The target is a Wzt C-terminal domain-containing protein from a Chloroflexota bacterium.

Target sequence: MRTNFAFLCDAAAQGAEGKISALGIGISQLHAQQVPVQRPQMVLVAQIGFDADEAGTKQLSVRLIDADGGNVIQPVDGQIVFNAPDGALSPVAQVMLEFALVTFPQFGVYSVDLSIDEQSIASLPLEVLPLQPSLA

Starting nanobody, numbered sequentially along the chain: EVQLVESGGGLVQAGGSLRLSCAASGFPVERAKTTWYRQAPGKEREWVAAILPGNILFYADSVKGRFTISRDNSKNTVYLQMNSLKPEDTAVYYCNVEFTDEPFDYYEYWGQGTQVTVSS

A model of the two together, with the target as the first chain:
Amino acid sequence: MRTNFAFLCDAAAQGAEGKISALGIGISQLHAQQVPVQRPQMVLVAQIGFDADEAGTKQLSVRLIDADGGNVIQPVDGQIVFNAPDGALSPVAQVMLEFALVTFPQFGVYSVDLSIDEQSIASLPLEVLPLQPSLA
Amino acid sequence: EVQLVESGGGLVQAGGSLRLSCAASGFPVERAKTTWYRQAPGKEREWVAAILPGNILFYADSVKGRFTISRDNSKNTVYLQMNSLKPEDTAVYYCNVEFTDEPFDYYEYWGQGTQVTVSS
């Protein structure tokens, strides 16, 4: 299996025909006056291409980790079913997972890590930074 | 109009099986998060299993290996197959649907509930 794309966004909705609409793609920095700081919403979106012989139920894991590898949220552990429709030449599985009210205790570097059957699918960096002073 | 119709509850002996159905109309279940909750008398409602778009599945620890959630998109229905039932599974089971439509309107729907009673 291979990652076709993965990103964090402000909002996402599952559309018709397997399409995902996403708003505010490209979350990589959060600027805050102080910590701890709470983010109201983030959505993890990914599309995984796979071969038909990789169809079946797989273990899904999502972690939000700090620079020391500590968990920032309760680890997400679930399952994902890869379906290969008959005659599909390039089947895909899609992830759309919402994270609400995430609290970042410190300024610094974080990562949203998505794994399927212990294979790393995405590792999405996120920095929490102090507000920059005015340059006036 | 959106409707959720739960069915499949009943009385069953311990060790038996039931299949709950949540039949939806007015929106496509394949685009929604469907969660089964249960509430026993005198207890708080607890989540049991969920199926999300993209066939992502979650189970509570108390039901892993015994319950299976699934979706039939052609019937617009979500199922909860309950095997190896125990008296502590006795509860009213509720289907909950969360649906975000374009351009990002959020909707939540609840079924009326179906009683499951497991006798020892």

Every structure and binding outcome here comes from computation, and none has been measured in an experiment.

## Step 1: G54F/E102I

Imagine the starting nanobody with G54F/E102I. How would its affinity compare? It is predicted to be far higher. In the binder's CDR2, G54 only grazes the target, whereas F54 lies against target Q14, G18, I20, Q94 and M96. In CDR3, I102 still touches target S21 but gives up the glutamate's hydrogen bond. The ring plausibly fills a partly hydrophobic space that glycine leaves empty, although this step cannot separate the edits. Both go into the parent sequence, the best design so far.

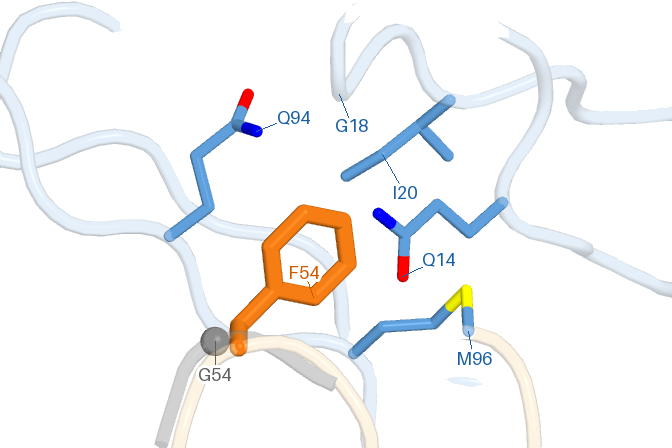
G54F beside target Q14, G18, I20, Q94 and M96, with the old side chain gray, the new one orange and the target's residues blue. Throughout, dashed lines are the polar contacts of just the one model drawn; the text goes by what most predictions agree on, which may be fewer bonds.

## Step 2: L57F/F58S

Does the L57F/F58S variant bind more tightly than the parent sequence? No, predicted binding is weaker. The binder's F57 keeps the backbone hydrogen bond to target Q79 and adds side-chain contact there. Its neighbor F58, however, covers target V76, D77, G78 and L97, and serine barely reaches that strand. Lost hydrophobic cover is a likely cost, and neither edit is kept.

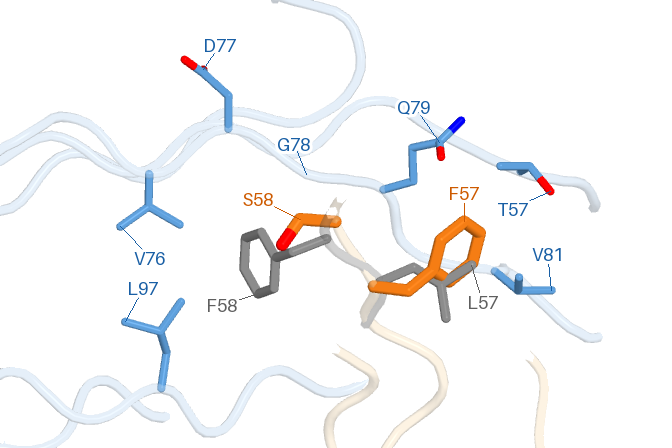
L57F/F58S near target V76, D77, G78, Q79 and L97.

## Step 3: N55S/I56E

Does N55S/I56E impair binding? Yes, the predicted loss is large. In the parent sequence, N55 makes a backbone hydrogen bond with target V81, and I56 nestles among target L60, I80, V95 and L97. The variant cannot be placed reliably on the target, so its contacts are unknown. A charge in that hydrophobic cluster is a reasonable suspect, and the pair is dropped.

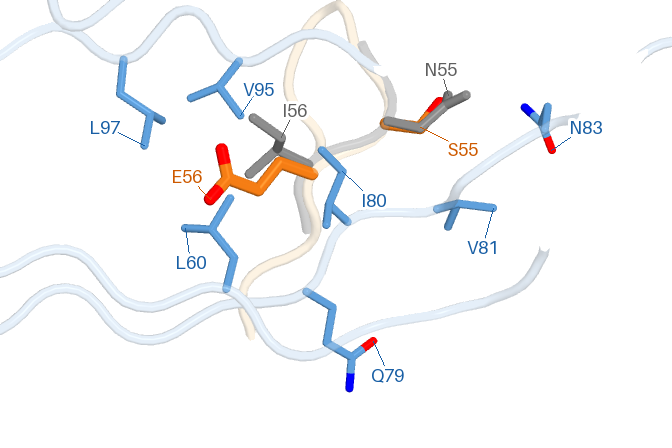
N55S/I56E laid onto the earlier design's pose, near target L60, I80, V81, V95 and L97.

## Step 4: R31P/L57G

Would R31P/L57G compromise binding? Yes, severely, according to the prediction. In CDR1, proline still touches target Q14 but cannot donate the hydrogen bond that R31 makes to its backbone. G57 stays bonded to target Q79, yet the binder's N55 loses its bond to V81 and I56 loses touch with L97. Glycine's flexibility may loosen CDR2, though proline could share the blame. The parent sequence stays.

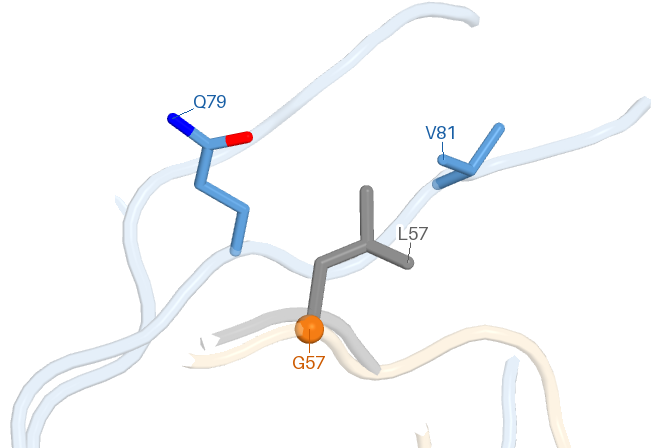
L57G beside target Q79 and V81.

## Step 5: F54I

Suppose the only edit is F54I. What happens to affinity? It is predicted to fall sharply, and no dependable binding arrangement emerges. Isoleucine is hydrophobic too, but it is shorter and branches near the backbone, so it probably cannot span target Q14, I20 and M96 as the flat ring does. F54 is retained.

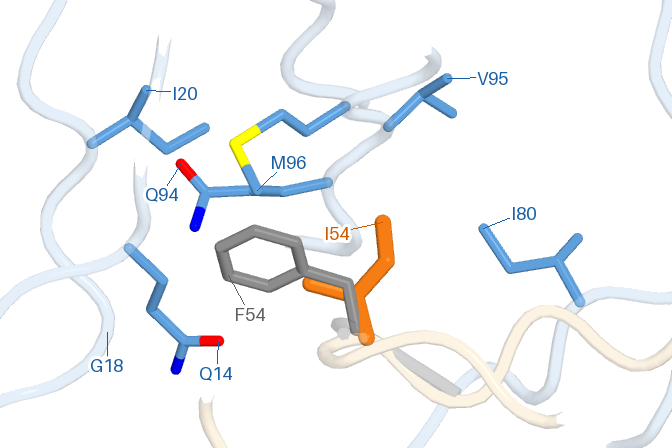
F54I laid onto the earlier design's pose, near target Q14, G18, I20, Q94 and M96.

## Step 6: I56E

Does I56E alone give tighter binding than the parent sequence? No, modelled binding is far weaker. The glutamate still meets target L60 and I80 and even forms a hydrogen bond to the backbone of M96, but isoleucine's contacts with V95 and L97 disappear. That bond probably cannot repay the cost of stripping water from a charged group. This edit is enough to account for the loss in step 3, and it is discarded.

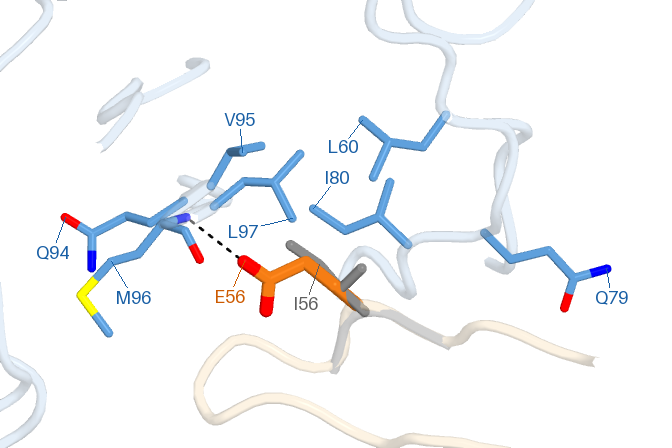
I56E among target L60, I80, V95, M96 and L97.

## Step 7: L57R/T100Y

Is binding impaired by L57R/T100Y? Yes, it is predicted to be much weaker. The binder's R57 preserves the backbone bond to target Q79. In CDR3, T100 rests against target A13, while Y100 instead forms hydrogen bonds to target Q41 and E98. These contacts do not explain so large a drop, and neither edit is carried forward.

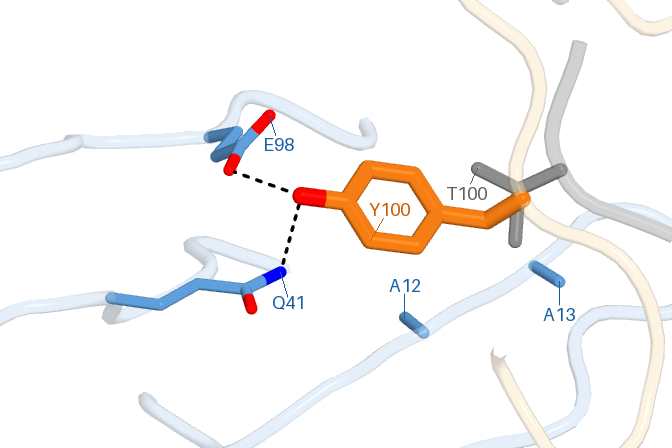
T100Y with target A12, A13, Q41 and E98.

## Step 8: R31L/F54W

Does R31L/F54W compromise binding? Yes, the computed binding weakens. The binder's L31 touches target Q14 and G15 but lacks arginine's hydrogen bond. W54 gains a hydrogen bond to target Q14, yet it trades I20 and M96 for V92 and A93. The larger ring may fit phenylalanine's site poorly, although the leucine could also contribute. Both edits are set aside.

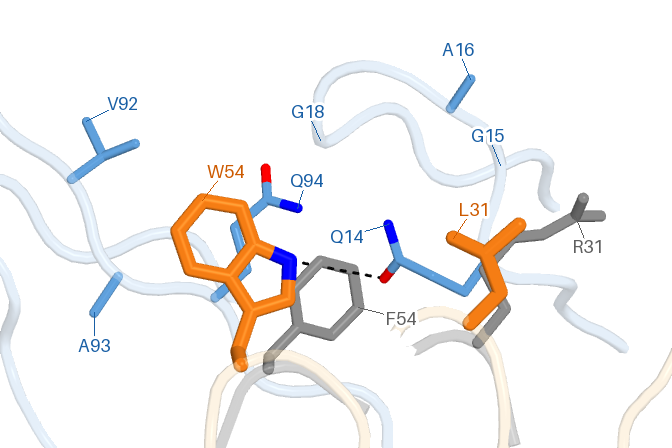
R31L/F54W near target Q14, G15, G18, V92, A93 and Q94.

## Step 9: F58I/Y59W

Picture the parent sequence with F58I/Y59W. How does its affinity compare? It is expected to be far lower. The binder's W59 leans on target Q79, which tyrosine only brushes, but I58 retains just V76 and G78, losing D77 and L97. The bond from binder N55 to target V81 also goes. As in step 2, removing the ring at 58 accompanies a loss, though again with a second edit present. Neither is adopted.

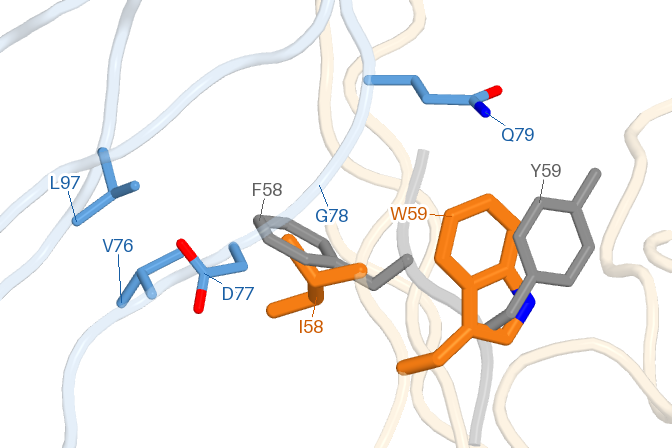
F58I/Y59W along target V76, D77, G78, Q79 and L97.

## Step 10: R31Y

Does the R31Y variant bind more tightly? Yes, it is predicted to. The binder's R31 touches target Q14 and bonds to its backbone, whereas tyrosine lies across Q14 and G15 and bonds to the backbone of A16. Glycine leaves the target's backbone exposed, which may suit a flat ring better than a flexible, charged chain. Y31 joins the parent sequence.

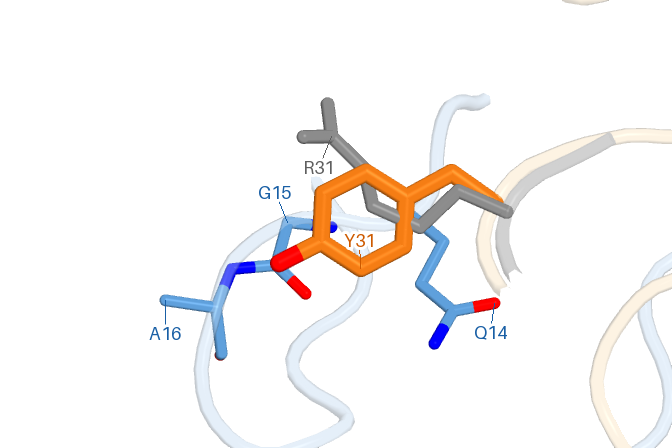
R31Y beside target Q14, G15 and A16.

## Step 11: I102E/P103D

Does I102E/P103D impair binding? No, predicted binding improves. Returning to glutamate at binder position 102 restores the hydrogen bond to target S21 and adds contact with G15, although binder T100 and F104 lose touch with target A13. Position 103 has no lasting contact as either residue. The restored bond may help, but so might a change in the loop's shape once proline is gone. The result also suggests that F54 drove the gain in step 1. Both edits enter the parent sequence.

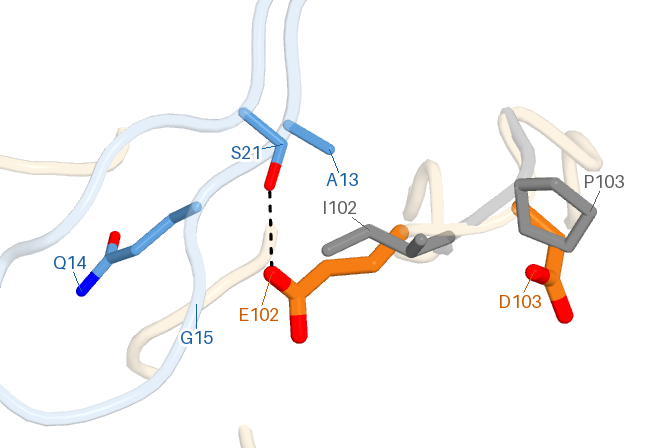
I102E/P103D near target A13, Q14, G15 and S21.

## Step 12: Y31F

Would Y31F compromise binding? No, it is predicted to stay about the same. In the current parent sequence, Y31 lies on target Q14 and G15 without the earlier bond to A16, and phenylalanine makes the same contacts. The hydroxyl therefore seems dispensable. With nothing gained, Y31 stays.

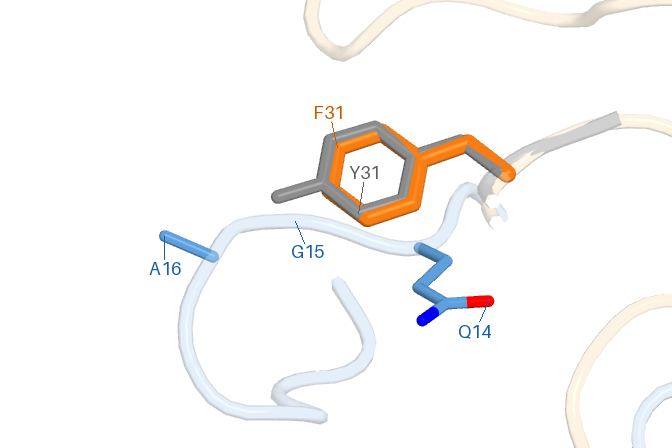
Y31F beside target Q14, G15 and A16.

## Step 13: Y31H

Now imagine Y31H. Where does affinity land? The prediction is roughly unchanged. Histidine keeps tyrosine's contact with target Q14 but not with G15. A smaller, more polar ring apparently serves as well, so lying against Q14 may be what matters most. The parent sequence keeps its tyrosine.

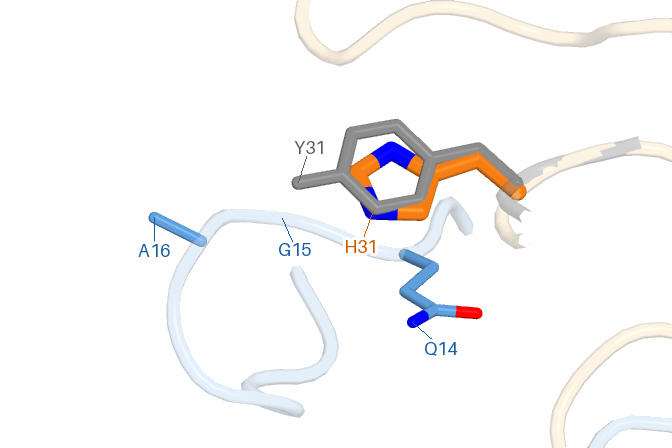
Y31H beside target Q14, G15 and A16.

## Step 14: P53L/Y59N

Does P53L/Y59N tighten binding? No, modelled binding is weaker. The binder's L53 adds target Q14 to proline's contact with M96, while N59 loses tyrosine's faint touch on Q79. Farther away, binder E102 shifts its hydrogen bond from target S21 to the backbone of A16, and F104 trades A22 for A13. Proline may help set the shape of CDR2, but either edit could cause these shifts. Both are left behind.

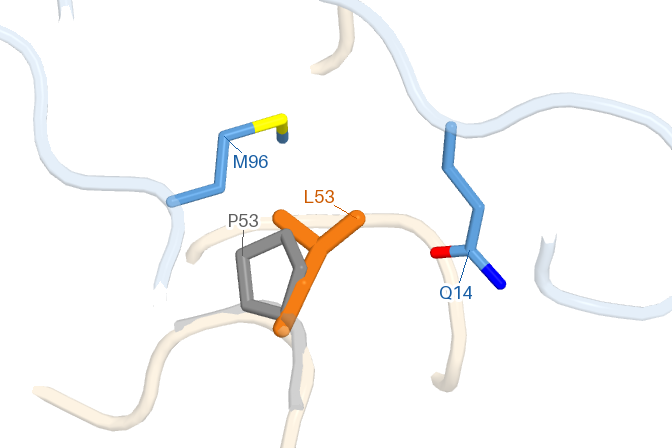
P53L beside target Q14 and M96.

## Step 15: E102Q

Is E102Q harmful to binding? No, predicted binding is left intact. Glutamine keeps the hydrogen bond to target S21 and exchanges contact with G15 for a bond to the backbone of Q14. This suggests that hydrogen bonding matters more than negative charge at this binder position. Without a clear gain, E102 remains.

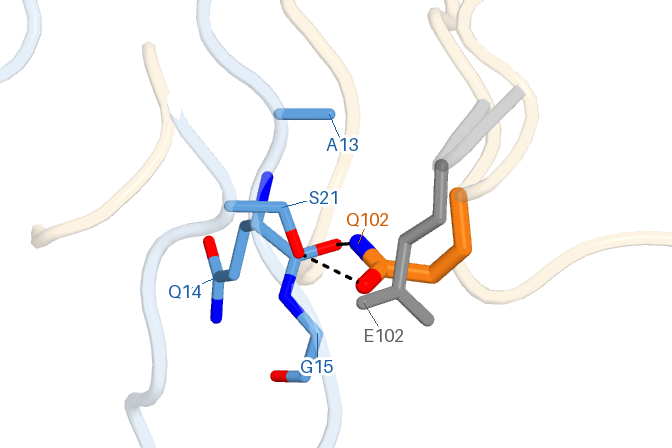
E102Q near target A13, Q14, G15 and S21.

## Step 16: E102Y/F104V

Does E102Y/F104V compromise binding? Yes, the predicted drop is large. The binder's Y102 touches target G15 but loses the bond to S21. F104 spreads across target A11, A12, S21, A22 and L23, whereas valine reaches only L23. Such small target side chains probably leave a shallow surface that takes a broad ring to cover. Both changes could contribute, and neither is kept.

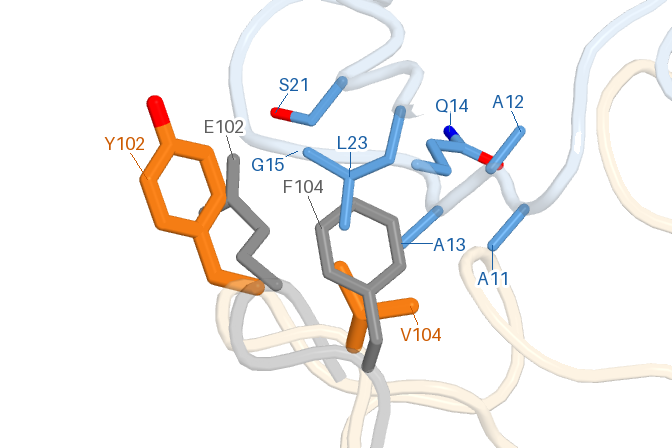
E102Y/F104V near target A11, A12, G15, S21 and L23.

## Step 17: N55H

Consider a binder that differs only by N55H. How would its affinity compare? It is predicted to be about equal. Histidine rests against target V81 and makes the same backbone hydrogen bond as asparagine. Because that bond uses main-chain atoms, the side chain seems to have some freedom. The parent sequence is unchanged.

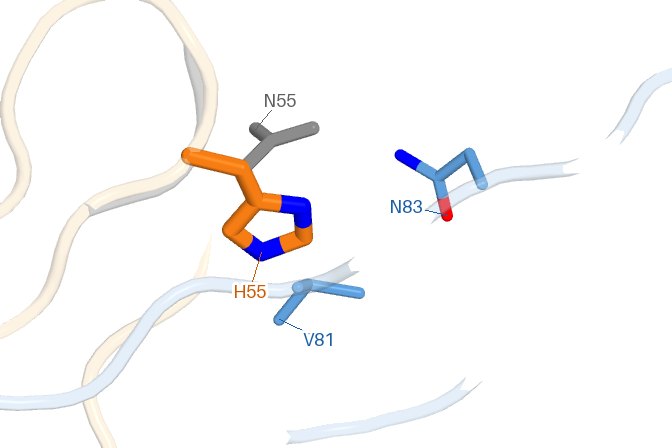
N55H beside target V81 and N83.

## What the predictions favor

The best design comes from step 11 and is predicted to bind far more tightly than the starting nanobody, with a confidently modelled interface. It carries R31Y/G54F/P103D, with position 102 back to glutamate.

Its sequence: EVQLVESGGGLVQAGGSLRLSCAASGFPVEYAKTTWYRQAPGKEREWVAAILPFNILFYADSVKGRFTISRDNSKNTVYLQMNSLKPEDTAVYYCNVEFTDEDFDYYEYWGQGTQVTVSS

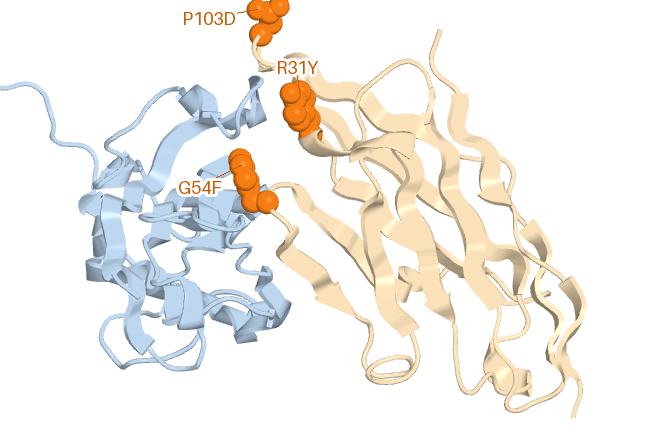
The whole final complex, with the target pale blue, the binder pale orange and the side chains that differ from the start as orange spheres.

The predictions favor a CDR2 that pairs with the target's strand through backbone hydrogen bonds, from binder positions 55 and 57 to target V81 and Q79, while supplying well-fitted hydrophobic side chains. The clearest preferences are phenylalanine at 54, against target I20 and M96, and isoleucine at 56, among L60, I80, V95 and L97. Paired edits also point to keeping binder F58 over target V76 to G78, and binder F104 over the alanine-rich surface around S21.

There is more latitude at binder position 31, where tyrosine, phenylalanine or histidine can lie against target Q14. Position 55 accepts asparagine or histidine, and position 102 accepts glutamate or glutamine as a partner for target S21. Aspartate at 103 belongs to the best design, but its own contribution is unresolved.

The predictions argue most firmly against glutamate at 56 and isoleucine at 54, and more tentatively against tryptophan at 54, smaller residues at 58 or 104, and replacing P53 or L57. Throughout, an added hydrogen bond does not appear to make up for lost hydrophobic fit.